Mutating an antibody Fv against ORF030

The target is ORF030, with this sequence: MPLQLKSIDYKKLEDYIENLDDYRRELKFREYEILSNHEPINPEGGRPNIVGRPTEDQVIKLNRDHLYRRLYDVVKGTEEYLSQCDEFALELFRLKYWDKPADCNTWDNIAERYHYSKTSILRWRNAQLDKLAKKIGYL

The starting design is an antibody Fv: VH: QVQLVQSGAEVKKPGASVKVSCKAFGYNFELNLIHWVRQAPGQGLEWVGWITPFDGDTNYAQKFQGRVTMTRDTSISTAYMELSRLRSDDTAVYYCARTNPRIGALDIWGQGTMVTVSS VL: DIQMTQSPSSVSASVGDRVTIACRASESISKDLNWYQQRPGKAPQLLIYAASNLHSGVPSRFSGSGSGTDFTLTINSLQPEDFATYYCQQFKKGTVTFGGGTKLEIK

This is the structural model for those sequences.
């Protein structure tokens, strides 16, 4: 039986869009934690680049960490999804998730203000979140 | 460039049906409502209804409820209006127009389709 | 349904004149009122949106004002191309209503 996204799943997917910057910061912080707790790998006698690009052994260590892998999938999948969104979708996401102006921060407000069908905008939102779920590997 | 291109003129007898098409170019044919507005010769503008291309959701003016059906084919970015049980006072130019959601107005209009109903 | 009453139904004027067209809604529509110009044999064209904002490419001699129930379109210093029919239109609560139109004729 195929798994179907439920209301709580859609709320989590919205959170990834709304709070992507928080997830980006968590990914970077987890990377720092993992790489700060390992022996430096220095095949040529130089110092490891803690802020720069990880070495081959550092990449292996990152990929073994389950939290890092999940954060990576969420961040990169969400970034990829957003990069493939048309300008129209990004404009609606700006209103609902990022700018959130006081009089236009719910899907009902957006539909009424901009003369969209209220039913159709919610169906459209869920279709967008279905695309995001695929990019992240959600479920 | 954004434009709406409509099907050609139609001549019909009373009791028949007519289906007018409206093909969209140059913009996202999803959530922007497509309105149908008619104008009888020498008369003003009369709203017929709207359709949302994404899912086919519609809203018809009460006058046309039961006689009008609006559909769309998203694969070819085309909206349709079908009016049944035609009578002579349905003779009009039928326009399609899109809502620009940023300004809440009909900013792009089709060229119009003359529908003539005569015995 | 919101009813739109437009007046006058016609007006005769000369090039250079100033003309004012009124539109009244049967209930408050805030500033959700649009104006369209229709030249003979042509589709309508958007002129003003949200009561007072000129659409791109519309000459500055056109202006709109009003809020609530009473709205006005003003054309300063009429030009020959301004002789057309003008419609107000509301789009609130999911339905559309047009005014009856004002035909602007050359005297």
């Amino acid at each position: 039986m195929p798994l179907q996204l439920k209301s709580i799943d859609y709320k989590k997917l919205e959170d990834y869009i709304e709070n992507l910057d928080d997830y980006r910061r968590e990914l970077k912080f987890r990377e720092y934690e993992i790489l700060s707790n390992h022996e430096p790998i220095n095949p040529e006698g130089g110092r490891p680049n803690i802020v720069g690009r990880p070495t081959e052994d550092q990449v292996i260590k990152l990929n073994r960490d389950h939290l890092y892998r999940r954060l990576y999938d969420v961040v990169k999948g969400t970034e990829e999804y957003l990069s493939q969104c048309d300008e129209f979708a990004l404009e609606l996401f700006r209103l609902k998730y990022w700018d959130k102006p006081a009089d236009c921060n719910t899907w009902d407000n957006i539909a009424e203000r901009y003369h969209y069908s209220k039913t159709s905008i919610l169906r459209w939102r869920n279709a967008q979140l279905d695309k995001l779920a695929k990019k992240i590997g959600y479920l | 460039q954004v434009q709406l291109v409509q099907s050609g003129a139609e001549v019909k007898k009373p009791g028949a049906s007519v289906k007018v098409s409206c093909k969209a170019f140059g913009y996202n044919f999803e959530l922007n409502l497509i309105h149908w507005v008619r104008q009888a010769p020498g008369q003003g503008l009369e709203w017929v209804g709207w359709i949302t291309p994404f899912d086919g959701d519609t809203n018809y003016a009460q006058k046309f409820q039961g006689r009008v059906t609006m559909t769309r084919d998203t694969s070819i970015s085309t909206a349709y209006m079908e009016l049944s049980r035609l009578r002579s006072d349905d003779t009009a130019v039928y326009y399609c127009a899109r809502t620009n959601p940023r300004i809440g107005a009909l900013d792009i209009w089709g060229q119009g389709t003359m529908v003539t109903v005569s015995s | 349904d919101i009813q739109m009453t437009q007046s006058p139904s016609s007006v005769s004027a000369s090039v250079g004149d100033r003309v004012t067209i009124a539109c009244r809604a049967s209930e408050s529509i805030s500033k959700d009122l649009n104006w369209y110009q229709q030249r003979p044999g042509k589709a309508p064209q958007l002129l003003i949106y949200a009561a007072s904002n000129l659409h791109s490419g519309v000459p500055s001699r056109f202006s709109g004002s009003g809020s609530g129930t009473d709205f006005t379109l003003t054309i300063n210093s009429l030009q020959p191309e301004d002789f057309a029919t003008y419609y107000c239109q509301q789009f609130k609560k999911g339905t559309v209503t047009f005014g009856g139109g004002t035909k602007l004729e050359i005297k």

Every structure and every effect on binding described here is a computed estimate, presumably reasonable but never measured. Antibody residues carry H: for the heavy chain or L: for the light chain, and residues without a prefix belong to the target. Numbering runs sequentially along each chain.

The starting design sits mainly on its heavy chain. In CDR-H1, H:N28 and H:E30 hydrogen-bond to D86 and W124 respectively, while H:L31 nestles among F88, Y116, S120 and W124. CDR-H2 covers S117 and the helix bearing S120, R123, W124 and A127. In CDR-H3, H:P101 rests against F88, Y114 and Y116, and H:R102 pairs with E91. The light chain reaches H115 through L:F91.

1. The way I see it, H:N28M with H:N32W is a predicted loss for binding against the starting design. In CDR-H1, H:N28 hydrogen-bonds to D86 and H:N32 only grazes Y116. Methionine cannot replace that bond, and tryptophan needs much more room. Either could be responsible, but the variant has no reliable pose to inspect.

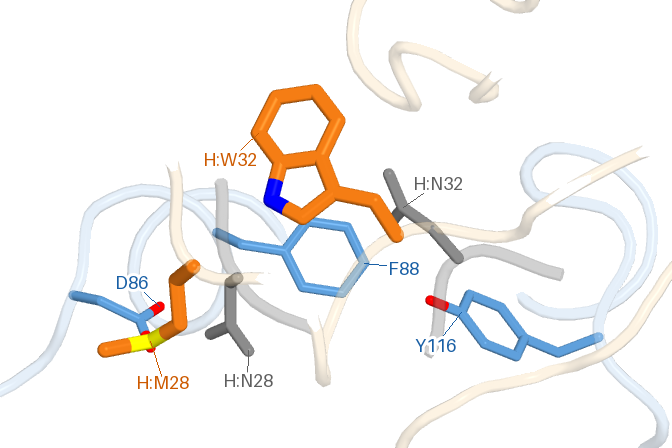
H:N28M and H:N32W are shown with old side chains in gray, new ones in orange, and target residues D86, F88 and Y116 in blue. Dashes in these pictures mark polar contacts in a single prediction; the discussion ignores those that don't recur across predictions.

2. In the presence of H:L31F, predicted binding appears diminished. The phenylalanine keeps W124 and makes a backbone hydrogen bond to Y116, but gives up leucine's packing against F88, Y116 and S120. Nearby, H:L33 picks up H115. A rigid ring probably fits this largely aromatic patch less well than a branched side chain does.

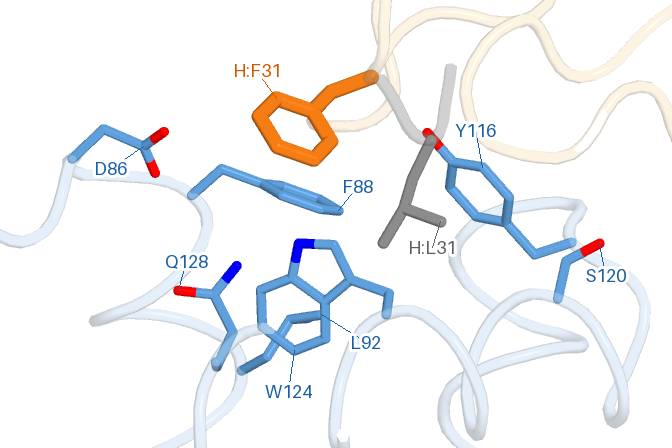
H:L31F is shown among target residues F88, Y116, S120 and W124.

3. Against the starting design, H:T52I is predicted to be far worse. This CDR-H2 threonine lies against S120, and no dependable pose emerges with isoleucine. Losing the hydroxyl while adding bulk to a side chain that branches next to the backbone may be awkward in this arrangement.

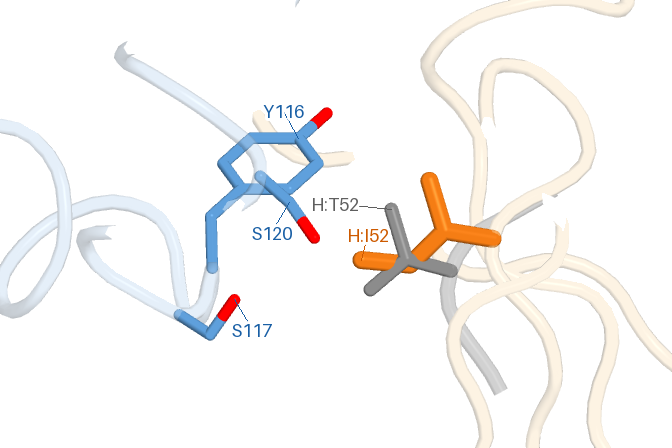
H:T52I is shown beside target residues Y116, S117 and S120.

4. As I read it, H:R102L with L:F91Y is a large predicted gain for binding. In CDR-H3, leucine trades arginine's salt bridge with E91 for broader packing across E87, F88 and E91, plausibly suiting the ring and the glutamates' carbon stems. In CDR-L3, tyrosine retains phenylalanine's packing and backbone hydrogen bond to H115. Elsewhere, H:E30 gains a salt bridge with K131, and L:G94 a backbone hydrogen bond to H115. Neither mutation can be credited alone, and both are carried forward in the best design so far.

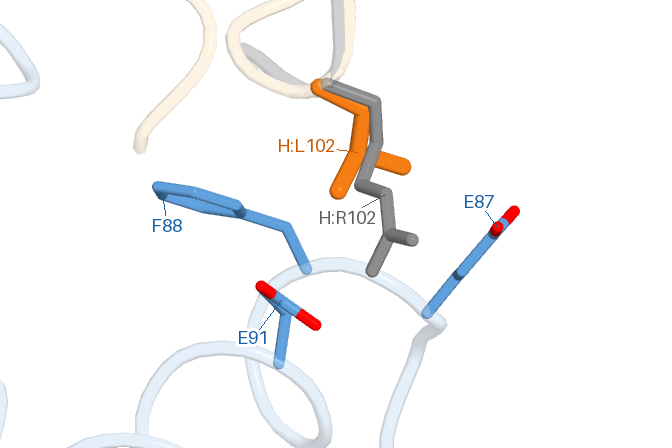
H:R102L is shown with target residues E87, F88 and E91, the old binder overlaid on the new pose.

5. With L:G94L added, modelled binding appears weaker. Leucine at this CDR-L3 position touches H115, but glycine's backbone hydrogen bond to it disappears. Nonpolar contact alone seems a poor exchange for that bond.

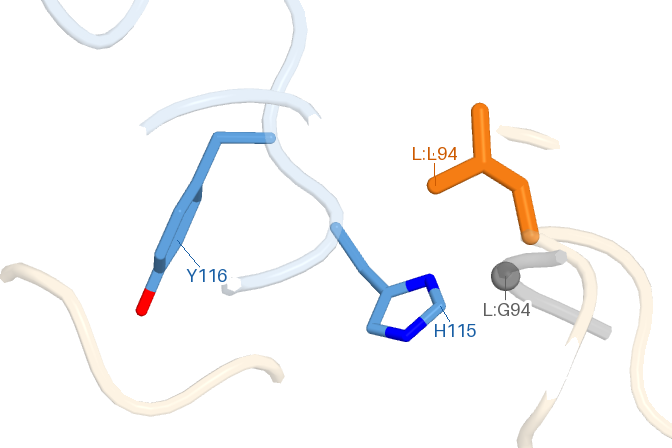
L:G94L is shown next to target residues H115 and Y116.

6. Compared with the best design so far, H:L102N computes as far worse. The packing across E87, F88 and E91 gives way to a backbone hydrogen bond to R113, and the antibody shifts. H:L31 gains S120 and I121, and H:W50 gains S117, but the H:E30 salt bridge, the H:L31 backbone bond to Y116 and the H:L33 contact with Y116 all go. Asparagine is close to leucine in size, which suggests that polarity is the trouble.

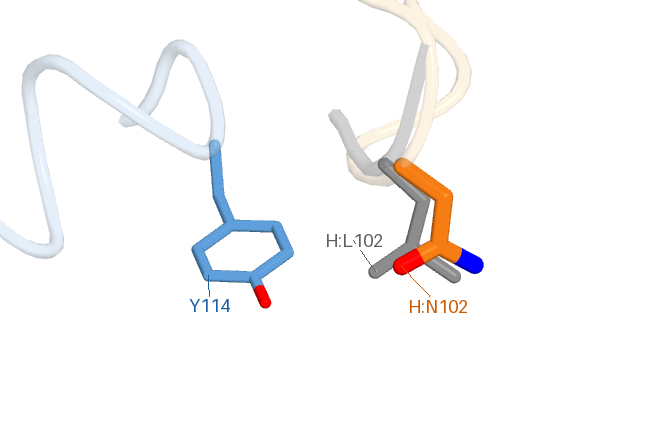
H:L102N is shown with target residue Y114, the old binder overlaid on the new pose.

7. To my eye, H:L31Y with H:L102R is a large predicted loss. Both leucines touch F88, and H:L31 also meets Y116 and W124. Larger, more polar replacements may disrupt this hydrophobic cluster, though the variant cannot be placed reliably and the two effects cannot be separated.

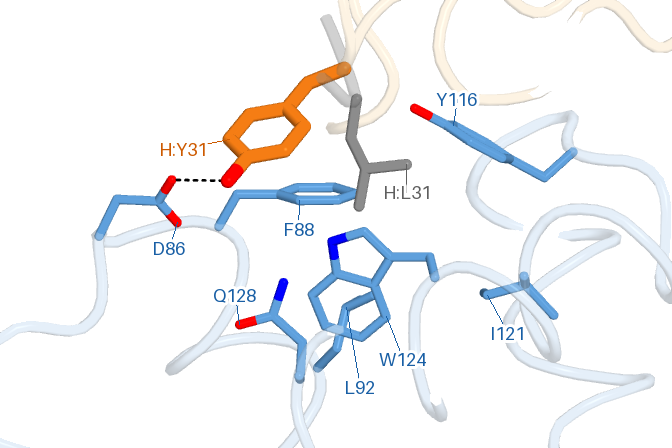
H:L31Y is shown among target residues F88, L92, Y116 and W124.

8. In the presence of H:F54E, predicted binding appears greatly diminished. This CDR-H2 phenylalanine lies across R123, W124 and A127, and glutamate yields no trustworthy pose. An acid near R123 might look attractive, but this helix face probably needs the ring's broad nonpolar surface.

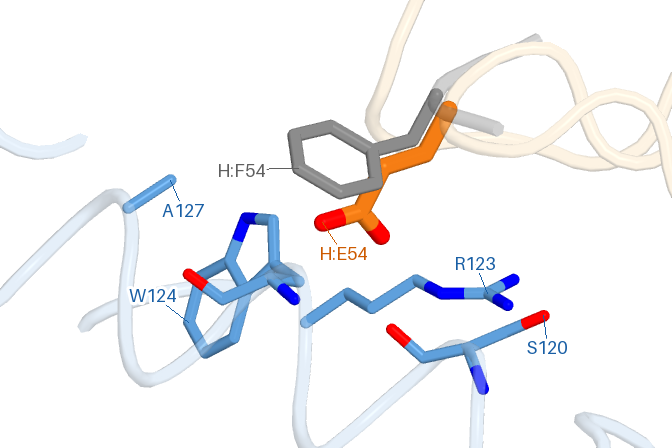
H:F54E is shown with target residues R123, W124 and A127, the variant overlaid on the earlier design's pose.

9. Set against the best design so far, H:E30I with H:F54E is predicted to be far worse. Isoleucine cannot make the H:E30 hydrogen bond to W124 or salt bridge with K131, and the ring covering W124 is removed too. The pose is again uncertain. Since H:F54E alone does great harm, this says little about H:E30I.

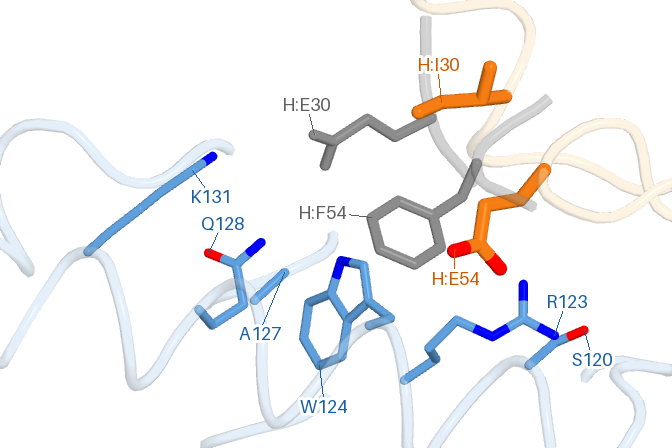
H:F54E and H:E30I are shown with target residues R123, W124, A127 and K131.

10. The way I see it, H:L31F, now alongside H:L102 and L:Y91, is a large predicted loss. Leucine here contacts F88, Y116 and W124 and bonds to Y116 through its backbone, whereas phenylalanine leaves the pose unresolved. A setback in both backgrounds suggests that shape matters here as well as hydrophobicity.

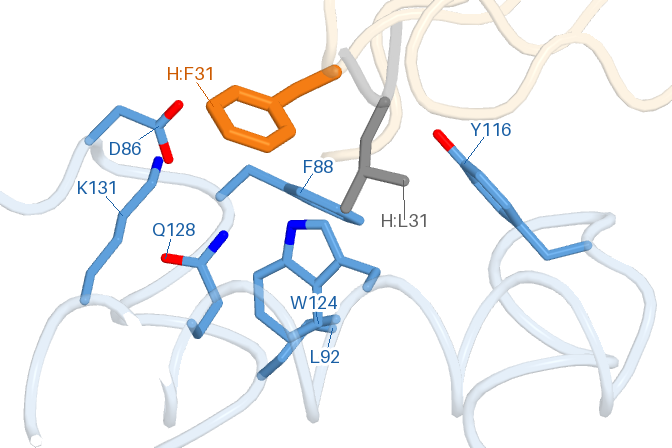
H:L31F is shown with target residues F88, L92, Y116 and W124.

11. With H:D57T present, computed binding appears essentially unaffected. In CDR-H2, aspartate's hydrogen bond to S117 is replaced by one from threonine to S120. The negative charge seems dispensable, but the mutation brings no clear benefit and is not kept.

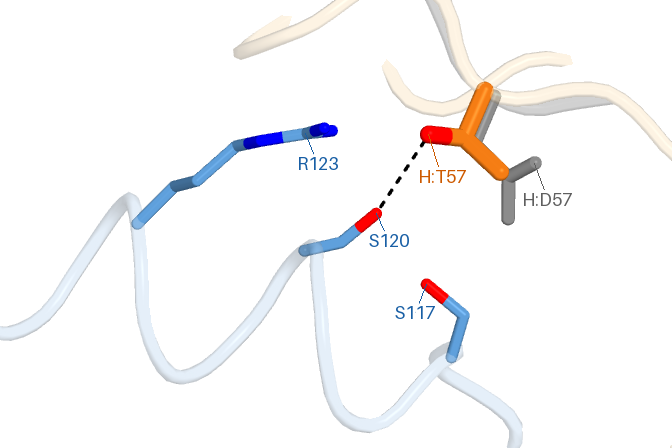
H:D57T is shown near target residues S117, S120 and R123.

12. Relative to the best design so far, H:T52L is predicted to be better, and it is carried forward. The threonine now rests against Y116, and leucine keeps that partner, so the contacts alone do not explain the gain. Leucine branches farther from the backbone than threonine or isoleucine and may fit the ring more comfortably. However, isoleucine was tried in the starting design, so the two are not directly comparable.

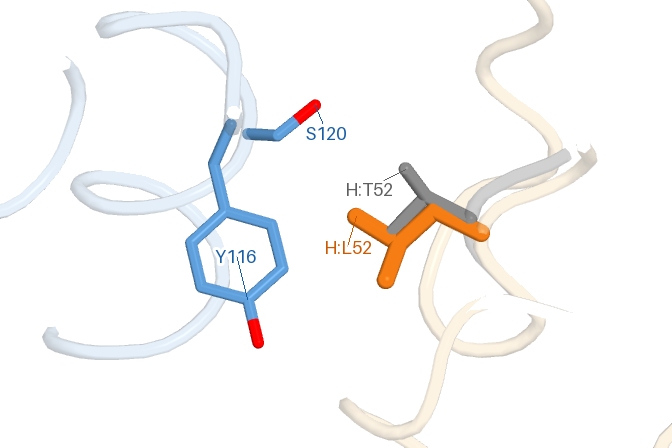
H:T52L is shown beside target residues Y116 and S120.

13. I read H:L31Y with L:G94E as a large predicted loss. Tyrosine keeps W124 and the backbone bond to Y116 and hydrogen-bonds to K131, but loses the packing against F88 and Y116. Glutamate drops glycine's bond to H115 and merely brushes Y116 and S117. H:N28 and H:E30 lose their polar links, while H:D57 gains bonds to S117 and S120. Both mutated sites are disturbed, so neither takes sole blame.

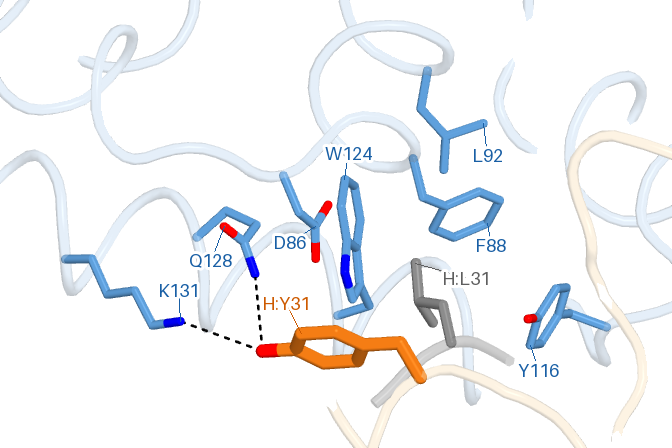
H:L31Y is shown with target residues F88, Y116, W124 and K131.

14. In the presence of L:G94R, predicted binding appears about the same, and glycine stays. Arginine lies against H115 and hydrogen-bonds to its backbone, perhaps standing in for glycine's bond. L:K92 gains a backbone bond to H115, while H:E30 loses its salt bridge with K131, so the changes may cancel.

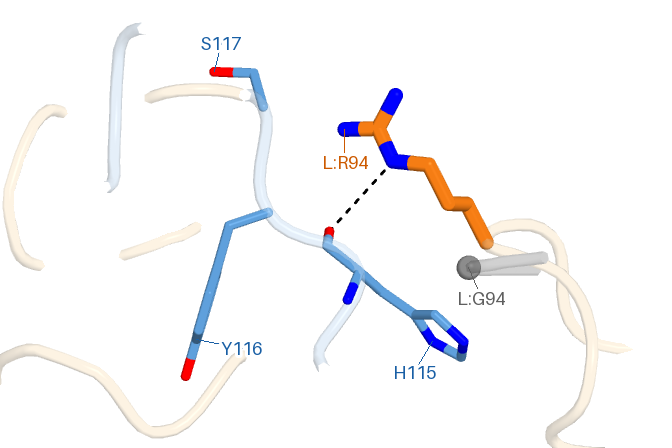
L:G94R is shown next to target residues H115, Y116 and S117.

15. Against the best design so far, H:E30Y computes as worse. Glutamate links to W124 and K131, whereas tyrosine finds no lasting partner. H:D57 gains a bond to S117, apparently too little to compensate. A carboxylate probably suits this spot because it can both accept a hydrogen bond and pair with lysine.

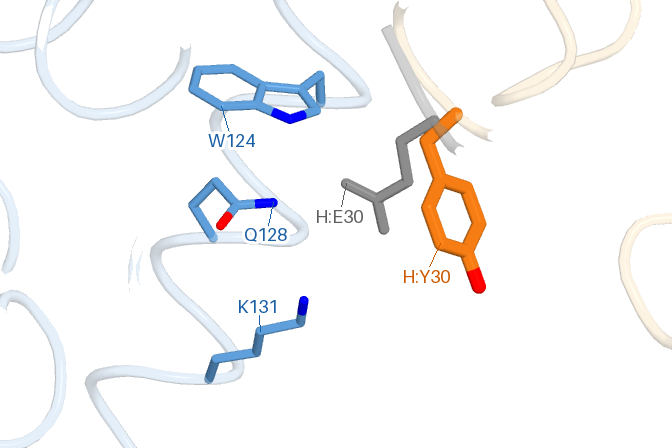
H:E30Y is shown with target residues W124, Q128 and K131.

16. In my view, H:D55Q is a predicted loss for binding. This CDR-H2 aspartate hydrogen-bonds to S120 and forms a salt bridge with R123. Glutamine touches both but hydrogen-bonds only to R123. H:D57 gains bonds to S117 and S120, while H:L33 loses Y116 and L:Y91 loses its backbone bond to H115. The missing charge is a likely cause, though these wider changes may contribute.

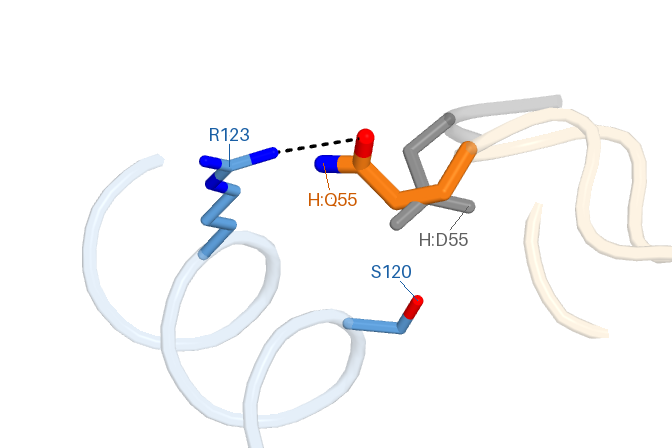
H:D55Q is shown beside target residues S120 and R123.

17. With L:G94Y in place, modelled binding appears largely unaffected, and the mutation is not kept. Tyrosine leans on H115 and Y116 and hydrogen-bonds to the backbones of A111 and Y116, while L:K92 gains a backbone bond to H115. As with arginine, and unlike leucine, new hydrogen bonds seem to make up for the one glycine provides.

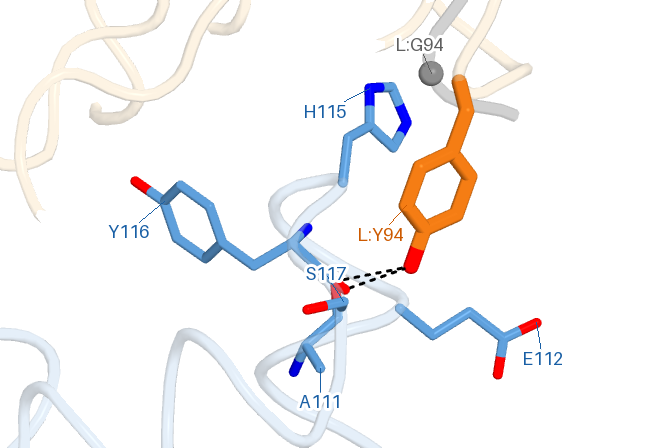
L:G94Y is shown among target residues A111, H115 and Y116.

The best design overall carries H:T52L, H:R102L and L:F91Y. It has a well-defined modelled interface and is predicted to bind far better than the start.

Its sequence is: VH: QVQLVQSGAEVKKPGASVKVSCKAFGYNFELNLIHWVRQAPGQGLEWVGWILPFDGDTNYAQKFQGRVTMTRDTSISTAYMELSRLRSDDTAVYYCARTNPLIGALDIWGQGTMVTVSS VL: DIQMTQSPSSVSASVGDRVTIACRASESISKDLNWYQQRPGKAPQLLIYAASNLHSGVPSRFSGSGSGTDFTLTINSLQPEDFATYYCQQYKKGTVTFGGGTKLEIK

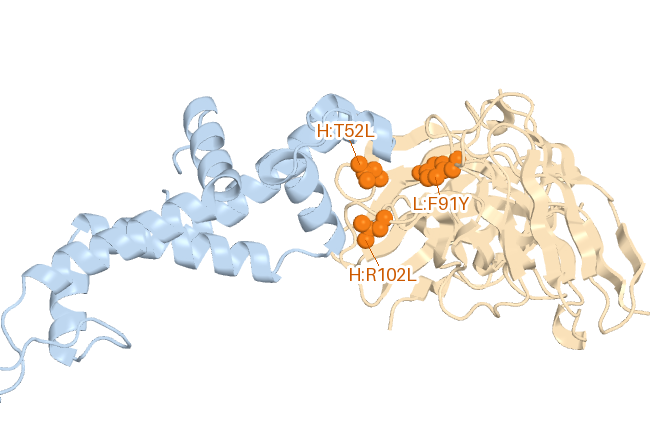
The whole final complex is shown with the target in pale blue, the antibody in pale orange, and the side chains changed by H:T52L, H:R102L and L:F91Y as orange spheres.

Against this target, the predictions favor hydrophobic cover over F88, Y116 and W124. Leucine is the preferred side chain among those tried at H:31, which touches all three, at H:52 beside Y116, and at H:102 across E87, F88 and E91. H:F54 supplies a ring over R123, W124 and A127. H:L33 and H:P101 add further packing, though neither is varied here.

Around that core, the predictions favor acids at H:30 and H:55, facing K131 and R123. H:N28 bonds to D86, and L:Y91 and L:G94 hold H115 through backbone hydrogen bonds, although the separate values of H:N28 and L:Y91 are unknown. There is some freedom at H:57, which accepts threonine, and at L:94, where arginine and tyrosine supply replacement hydrogen bonds.

The predictions argue against aromatic rings at H:31, tyrosine at H:30, an acid at H:54, a neutral amide at H:55 or H:102, and leucine at L:94. They also disfavor isoleucine at H:52, at least in the starting design.